The binder, a nanobody, covers a surface of helices and loops on an archaeal putative phage metallopeptidase domain-containing protein. Several arginines lie on this surface, alongside glutamates and nonpolar side chains. A structure prediction model produced all the structures and binding outcomes described here, and none is measured.

Target sequence: MIEYFPADDIKNRVDEIIDLLMFDHVRAGNVYCVRSRGSQSRRTIARIHGLGRIWQLAMKIDATYIIEVISEQFDPLGKEGQDRVLVHELLHIPHGFQGGFRHHKDHVTRENVDVWFKRLLEKRRELGRLRKD

Starting nanobody sequence: QVQLVESGGGLVQPGGSLRLSCAASGFTLSTNNQYWVRQAPGKGPEWLSHMMPDGGTTKYTDSVKGRFTISRDNAKNTLYLQMNSLKPDDTAVYYCVALIDEEPDKNYWGQGTQVTVSS

Here is the predicted structure of the unmutated complex.
């Protein structure tokens, strides 16, 4: 049985990534983060969920995304592995921010995870220099 | 297509040593993250060590720190776990696990190699 929990720590990391990488198309207030436990899959580390158009219309709410991390697979990865996963989930969000996804067959998303992760490291290093000055 | 194959397990006496190998095919280890994970009978998986793409930062769980060493030979596309001062509690199936750029929200697991530490 899968159980879900709030993940404010993941939300804080996701918000930092959105800000540092200037993902201006991502409405951070409409991205939520949860943890799950009890999954029998040892392969899946994280999922992104989008609120479909029919729900948006019926409930009269804007497009919304949820990043789920599967605790058993995500928590042991260390910071670099975890950050790469979070960057990857955010890259699934299309520039329209409409509740759909960019798929892995979109070579731009797949080919760019390492590039965006390295850019994240550079931005963090730049902030470290500014605080010293 | 993506494949991880562990080898080097076996029966060893307490205090002994073993070197596990994980041969990777279908992707390059040096651009991805790898882990060693073990699962003892009746227990959940224990994540032992982490090899980063650049080969720099490694992490060890407390139960193996100082006794086990993770390493990688990029020319052979092979990950290693050197296991020294083995104890009966180290008895488990040992797995090589990798994240790859193609599906970074997924883990790839080998079939595992049995290590048995017994008098």
């Amino acid at each position: 049985m899968i159980e879900y929990f709030p993940a404010d720590d993941i939300k804080n990391r996701v918000d930092e990534i959105i800000d540092l990488l200037m993902f201006d198309h991502v409405r951070a207030g409409n991205v939520y983060c949860v943890r799950s436990r009890g999954s029998q899959s040892r392969r899946t580390i994280a999922r992104i969920h989008g609120l479909g158009r029919i729900w948006q219309l019926a409930m009269k709410i804007d497009a919304t995304y949820i990043i789920e991390v599967i605790s058993e697979q995500f928590d042991p990865l260390g910071k670099e592995g975890q950050d790469r996963v979070l960057v990857h989930e955010l890259l699934h969000i299309p520039h329209g921010f409409q509740g759909g996804f960019r798929h892995h067959k979109d070579h731009v998303t797949r080919e760019n995870v390492d590039v965006w992760f390295k850019r994240l490291l550079e931005k963090r290093r730049e902030l470290g220099r500014l605080r010293k000055d | 297509q993506v494949q991880l194959v562990e080898s080097g397990g076996g029966l060893v006496q307490p205090g002994g040593s073993l070197r596990l190998s994980c041969a990777a095919s279908g992707f390059t280890l040096s651009t991805n993250n790898q882990y060693w994970v073990r699962q003892a009978p009746g227990k959940g998986p224990e994540w032992l060590s982490h090899m980063m793409p650049d080969g720099g930062t490694t992490k060890y769980t407390d139960s193996v720190k100082g006794r086990f060493t993770i390493s990688r030979d990029n020319a052979k596309n092979t990950l290693y776990l050197q296991m020294n001062s083995l104890k009966p509690d180290d008895t488990a199936v040992y797995y090589c696990v990798a994240l790859i750029d193609e599906e970074p929200d997924k883990n790839y697991w080998g079939q595992g190699t049995q290590v048995t530490v017994s008098s």

Residues are numbered sequentially along each chain, without an antibody numbering scheme. Mutations are always in the binder, and each mutant is compared with the parent sequence, meaning the best design up to that point.

For predicted binding to the target, lysine in place of Asn33 is very harmful. This CDR1 asparagine only grazes the target's Glu80, Gly81 and Arg84, and the mutant cannot be placed with confidence. A longer side chain may lack room here.

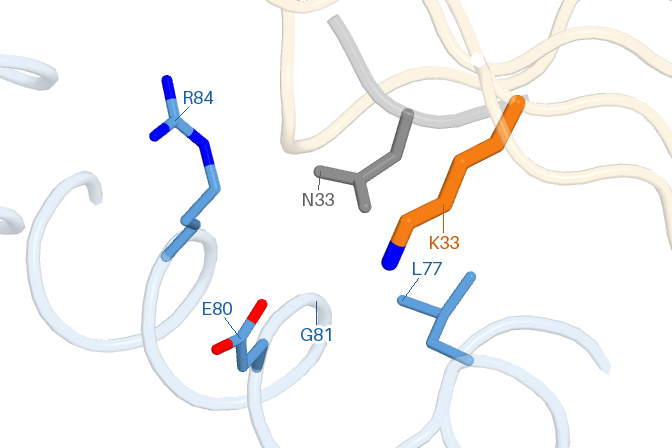
Lysine in place of Asn33 near target Leu77, Glu80, Gly81 and Arg84, with the old side chain gray, the new one orange and the target's residues blue. Only one of the repeated predictions is pictured each time, with dashes for its possible hydrogen bonds; only those that persist from model to model count as bonds in the text.

With asparagine in place of Lys106, the binder may well bind much less avidly. The CDR3 lysine rests against the target's Arg43, whereas the mutant has no reliable pose. Asparagine is perhaps too short to preserve that packing.

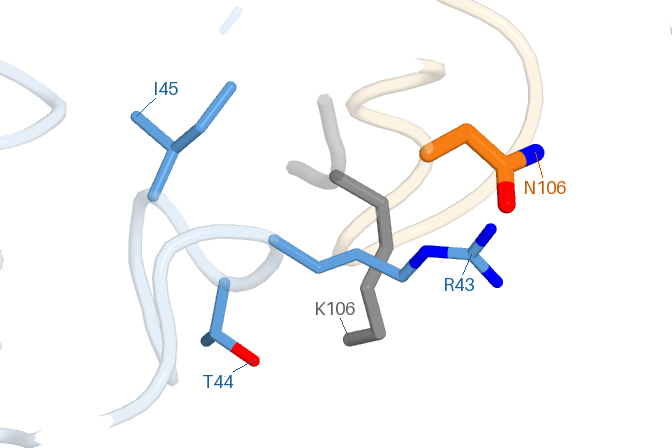
Asparagine in place of Lys106, laid onto the parent's pose, with target Arg43, Thr44 and Ile45.

Given valine in place of Tyr35, the binder is expected to bind far less readily. This CDR1 tyrosine lies against the target's Leu77 and hydrogen bonds to its backbone. Valine probably has too little reach for the first contact and has no polar group for the second, and the modelled complex becomes uncertain.

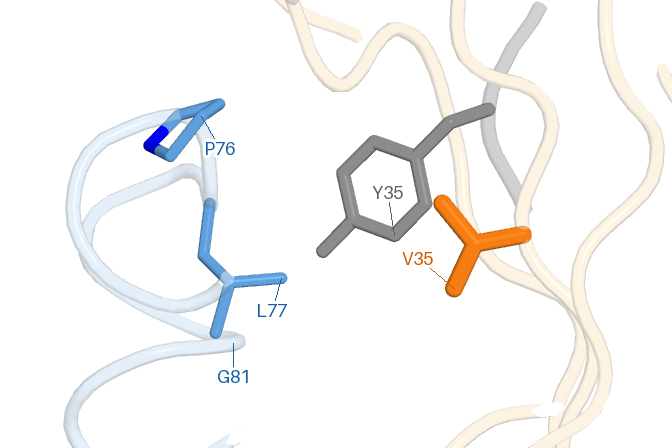
Valine in place of Tyr35, with target Pro76, Leu77 and Gly81.

Asparagine in place of Tyr35 is also predicted to be very harmful, and yields no dependable arrangement. An amide can form hydrogen bonds, but this one is likely too short to reach the backbone of target Leu77 and offers little surface for packing.

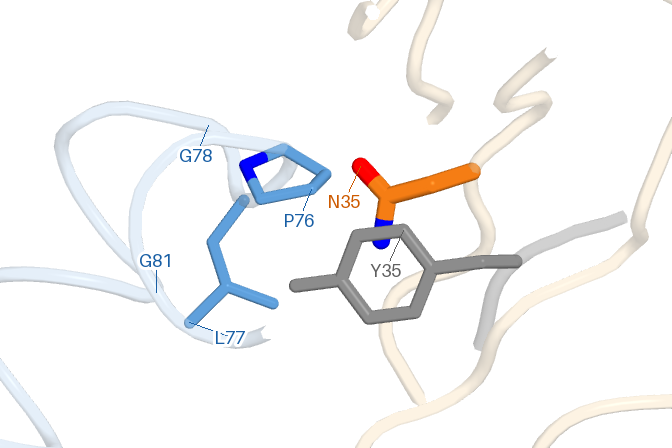
Asparagine in place of Tyr35, with target Pro76, Leu77, Gly78 and Gly81.

With histidine in place of Asn107, computed binding is much weaker. The CDR3 asparagine pairs backbone to backbone with the target's Arg43, touches Ile45 and hydrogen bonds to Gln73. The mutant's position is unresolved, suggesting that a ring fits poorly into this closely bonded site.

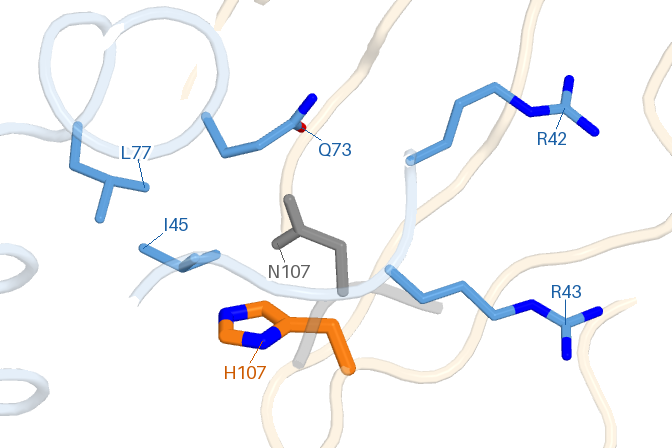
Histidine in place of Asn107, with target Arg42, Arg43, Ile45, Gln73 and Leu77.

Carrying tyrosine in place of Pro104, the binder is expected to bind less readily. The proline sits against the target's His88 and Val113, and no trustworthy pose emerges without it. Tyrosine may crowd those residues or relax a bend that proline imposes on CDR3.

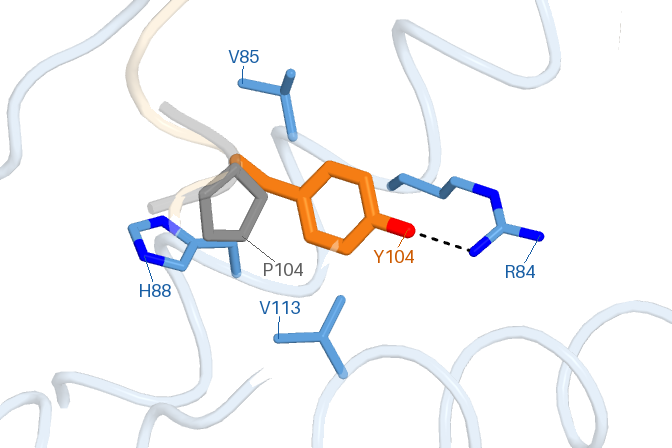
Tyrosine in place of Pro104, with target Arg84, Val85, His88 and Val113.

For modelled binding, lysine in place of Pro53 is harmful. This CDR2 proline contacts the target's Glu80. Although lysine could in principle pair with that acid, the mutant finds no convincing placement, possibly because the loop depends on proline's rigidity.

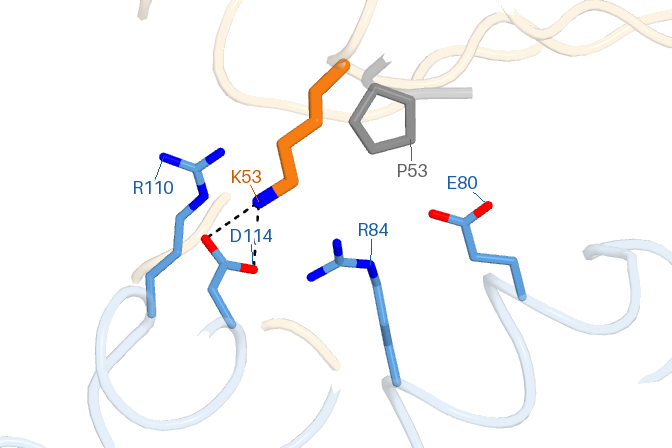
Lysine in place of Pro53, with target Glu80, Arg84, Arg110 and Asp114.

With aspartate in place of Glu103, the binder may well bind far less avidly. The CDR3 glutamate merely brushes the target's His104, and aspartate keeps its charge, yet the pose becomes uncertain. The contacts do not explain so large a loss.

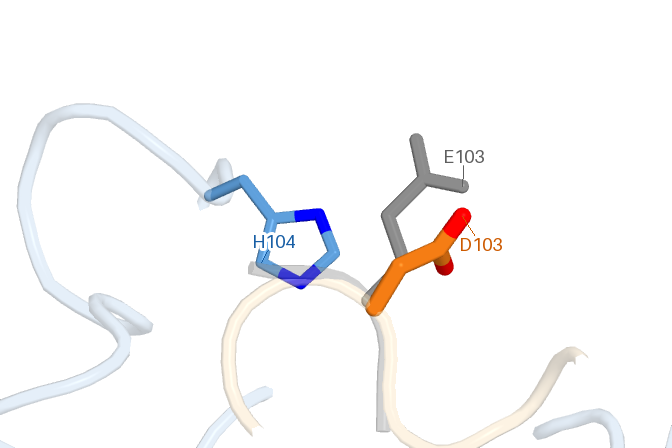
Aspartate in place of Glu103, with target His104.

Given leucine in place of Asp105, the binder is predicted to bind more readily. The CDR3 aspartate lies against the target's Ala46, His88 and Glu89, which brings two negative charges together. Leucine keeps the backbone hydrogen bond to target Ile45 and packs against Ile45, Val85 and His88, so the gain plausibly comes from exchanging repulsion for nonpolar contact. Elsewhere, the binder's Thr31, Met52 and Lys59 gain contacts with the target's Arg84, Phe117 and Glu80, respectively, while binder Pro53 and Pro104 lose their packing. This mutant becomes the parent sequence.

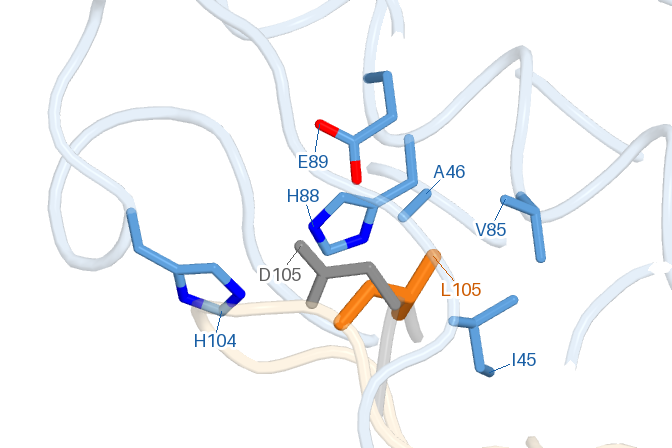
Leucine in place of Asp105, with target Ile45, Ala46, Val85, His88, Glu89 and His104.

Glutamate in place of Lys106 is beneficial for predicted binding. In the parent, the lysine holds its positive charge close to the target's Arg43. Glutamate retains the packing on that arginine and adds a salt bridge, apparently turning repulsion into attraction. The improvement comes despite loss of the newly acquired contacts of binder Thr31, Met52 and Lys59. The parent sequence now carries Leu105 and Glu106.

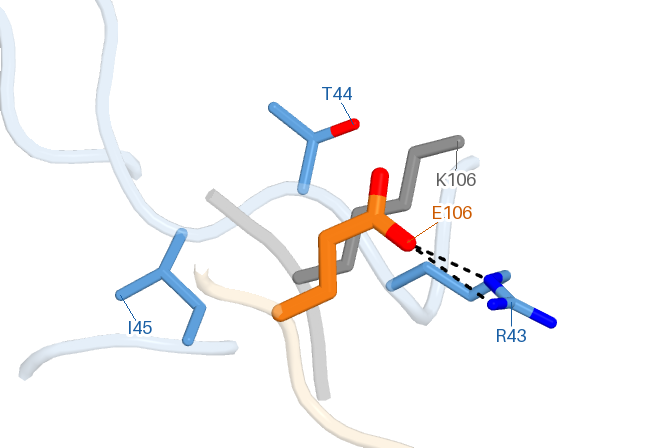
Glutamate in place of Lys106, with target Arg43, Thr44 and Ile45.

With leucine in place of Tyr35, the binder may well bind much less avidly, and it cannot be docked reliably. Leucine is hydrophobic but lacks the ring and hydroxyl with which tyrosine engages target Leu77. Nonpolar character alone seems insufficient.

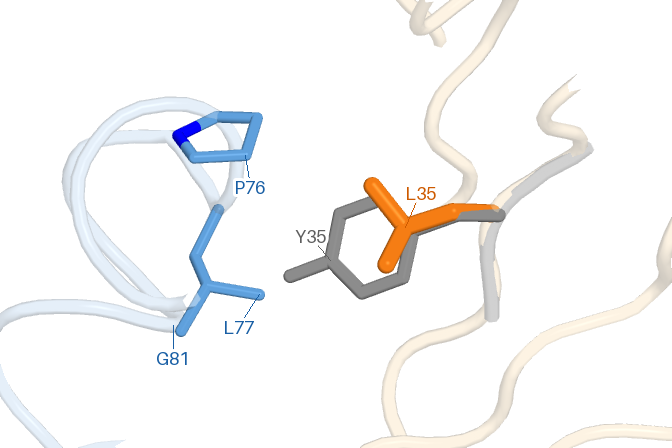
Leucine in place of Tyr35, laid onto the parent's pose, with target Pro76, Leu77 and Gly81.

Bearing tyrosine in place of Asp101, the binder is expected to bind more readily. The CDR3 aspartate forms a salt bridge with the target's Arg84 and touches Val113, but also lies near the like-charged Asp114. Tyrosine packs on Arg84 instead, and its backbone hydrogen bonds to target Arg110. Laying a ring against the arginine while removing the repulsion may outweigh the lost salt bridge. Binder Asn32 also gains a hydrogen bond to Arg110, and binder Leu99 comes against target Leu77 as framework Trp47 leaves it. Tyr101 joins the parent sequence.

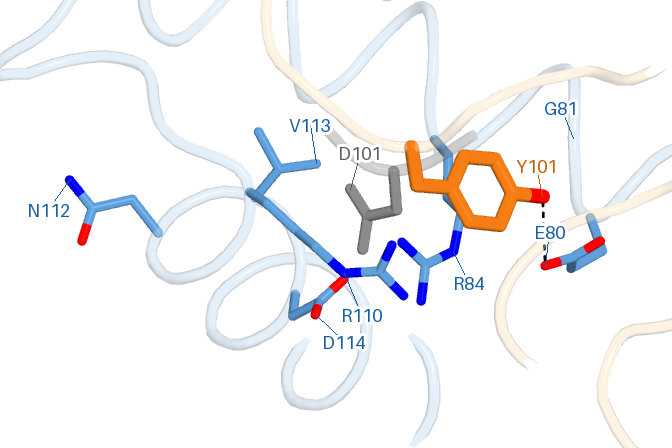
Tyrosine in place of Asp101, with target Glu80, Gly81, Arg84, Arg110, Val113 and Asp114.

For computed binding, alanine in place of Asn107 is very harmful. In this parent, the asparagine still meets the target's Arg43 and Ile45, and hydrogen bonds to both the side chain and backbone of Gln73. The mutant has no credible pose. Since histidine fares as poorly, the site probably needs the particular size and bonding pattern of this amide.

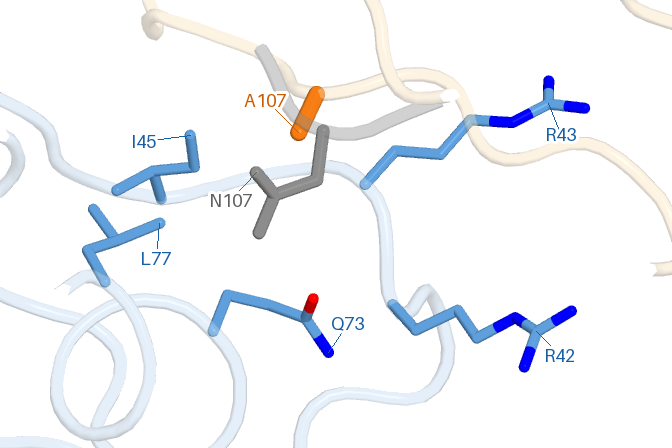
Alanine in place of Asn107, with target Arg42, Arg43, Ile45, Gln73 and Leu77.

With tyrosine in place of Glu106, the binder may well bind about as before. The salt bridge to the target's Arg43 disappears, but the ring lies against both Arg43 and Thr44. Broader packing appears able to stand in for the charge pair. The parent sequence keeps Glu106.

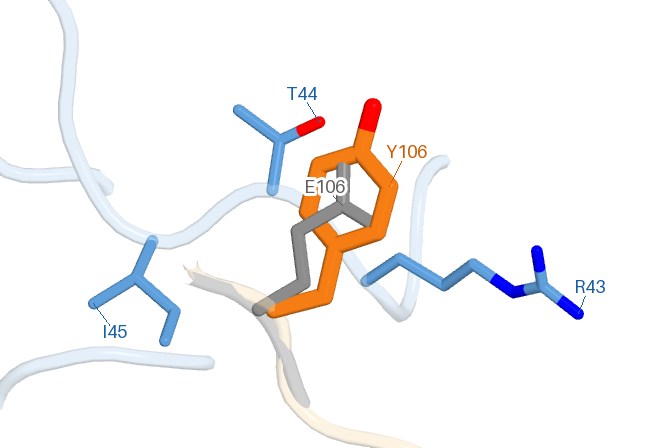
Tyrosine in place of Glu106, with target Arg43, Thr44 and Ile45.

Given aspartate in place of Tyr35, the binder is predicted to bind far less readily, with no well-defined complex. Like the other replacements here, aspartate is smaller than tyrosine and presumably cannot reproduce both its packing on target Leu77 and its bond to that residue's backbone.

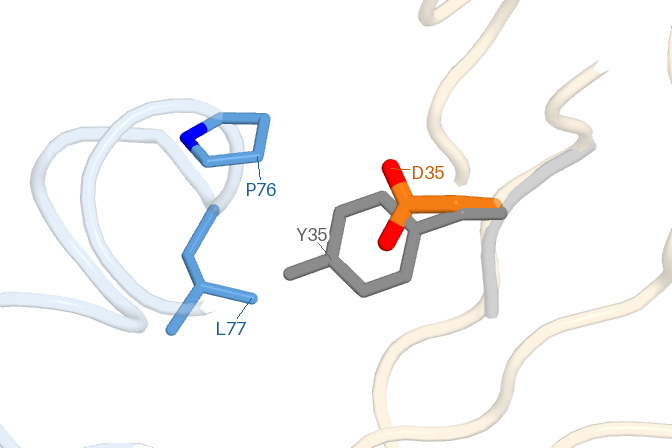
Aspartate in place of Tyr35, laid onto the parent's pose, with target Pro76 and Leu77.

Histidine in place of Asn33 is harmful for modelled binding. The asparagine now lightly touches the target's Leu77, Glu80 and Gly81, whereas histidine presses on Glu80. Binder Thr31 and Tyr101 gain contacts with target Arg110, but binder Leu99 loses its packing on Leu77. As with lysine, extra bulk may disturb the fit, and the mutation is not kept.

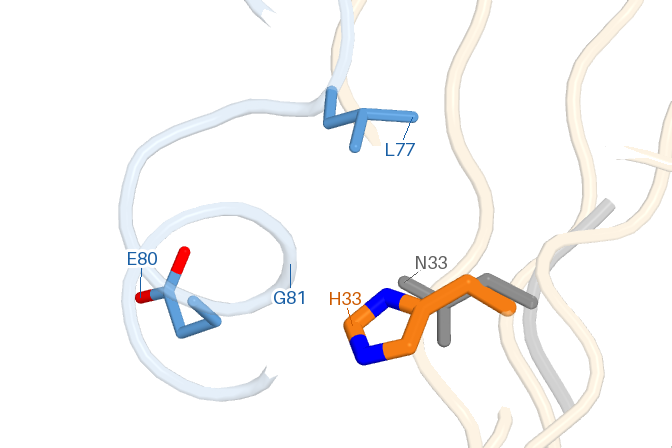
Histidine in place of Asn33, with target Leu77, Glu80 and Gly81.

The best design overall has tyrosine in place of Asp101, leucine in place of Asp105 and glutamate in place of Lys106, all in CDR3. It is predicted to bind far better than the starting nanobody, although its modelled interface is only moderately confident.

Final nanobody sequence: QVQLVESGGGLVQPGGSLRLSCAASGFTLSTNNQYWVRQAPGKGPEWLSHMMPDGGTTKYTDSVKGRFTISRDNAKNTLYLQMNSLKPDDTAVYYCVALIYEEPLENYWGQGTQVTVSS

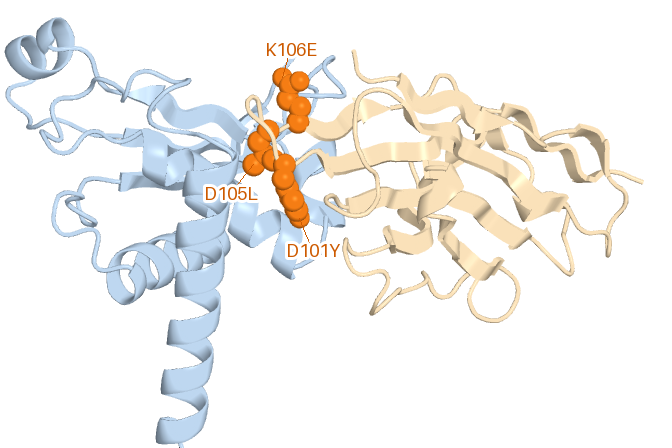
The whole final complex, with the target pale blue, the binder pale orange and the side chains that differ from the start as orange spheres.

The predictions favor a binder anchored by Tyr35 on the target's Leu77 and by Asn107 at the target's Arg43 and Gln73, since neither position tolerates any replacement tried. Around them, binder Trp47, Met52 and Leu99 cover the helical stretch from target Pro76 to Gly81. Binder Tyr108 and Trp109 rest on the target's loop residues Arg43 and Arg42, and binder Thr31, Asn32 and Glu102 engage target Arg110.

Within CDR3, the predictions favor an aromatic ring at position 101 against target Arg84, a nonpolar side chain at 105 against target Val85 and His88, and glutamate or tyrosine at 106, long enough to lie along target Arg43. They disfavor binder acids near the target's Glu89 or Asp114 and a positive charge beside its Arg43. They also argue against enlarging the binder's Asn33, shortening its Glu103, or putting long or bulky side chains in place of its Pro53 and Pro104.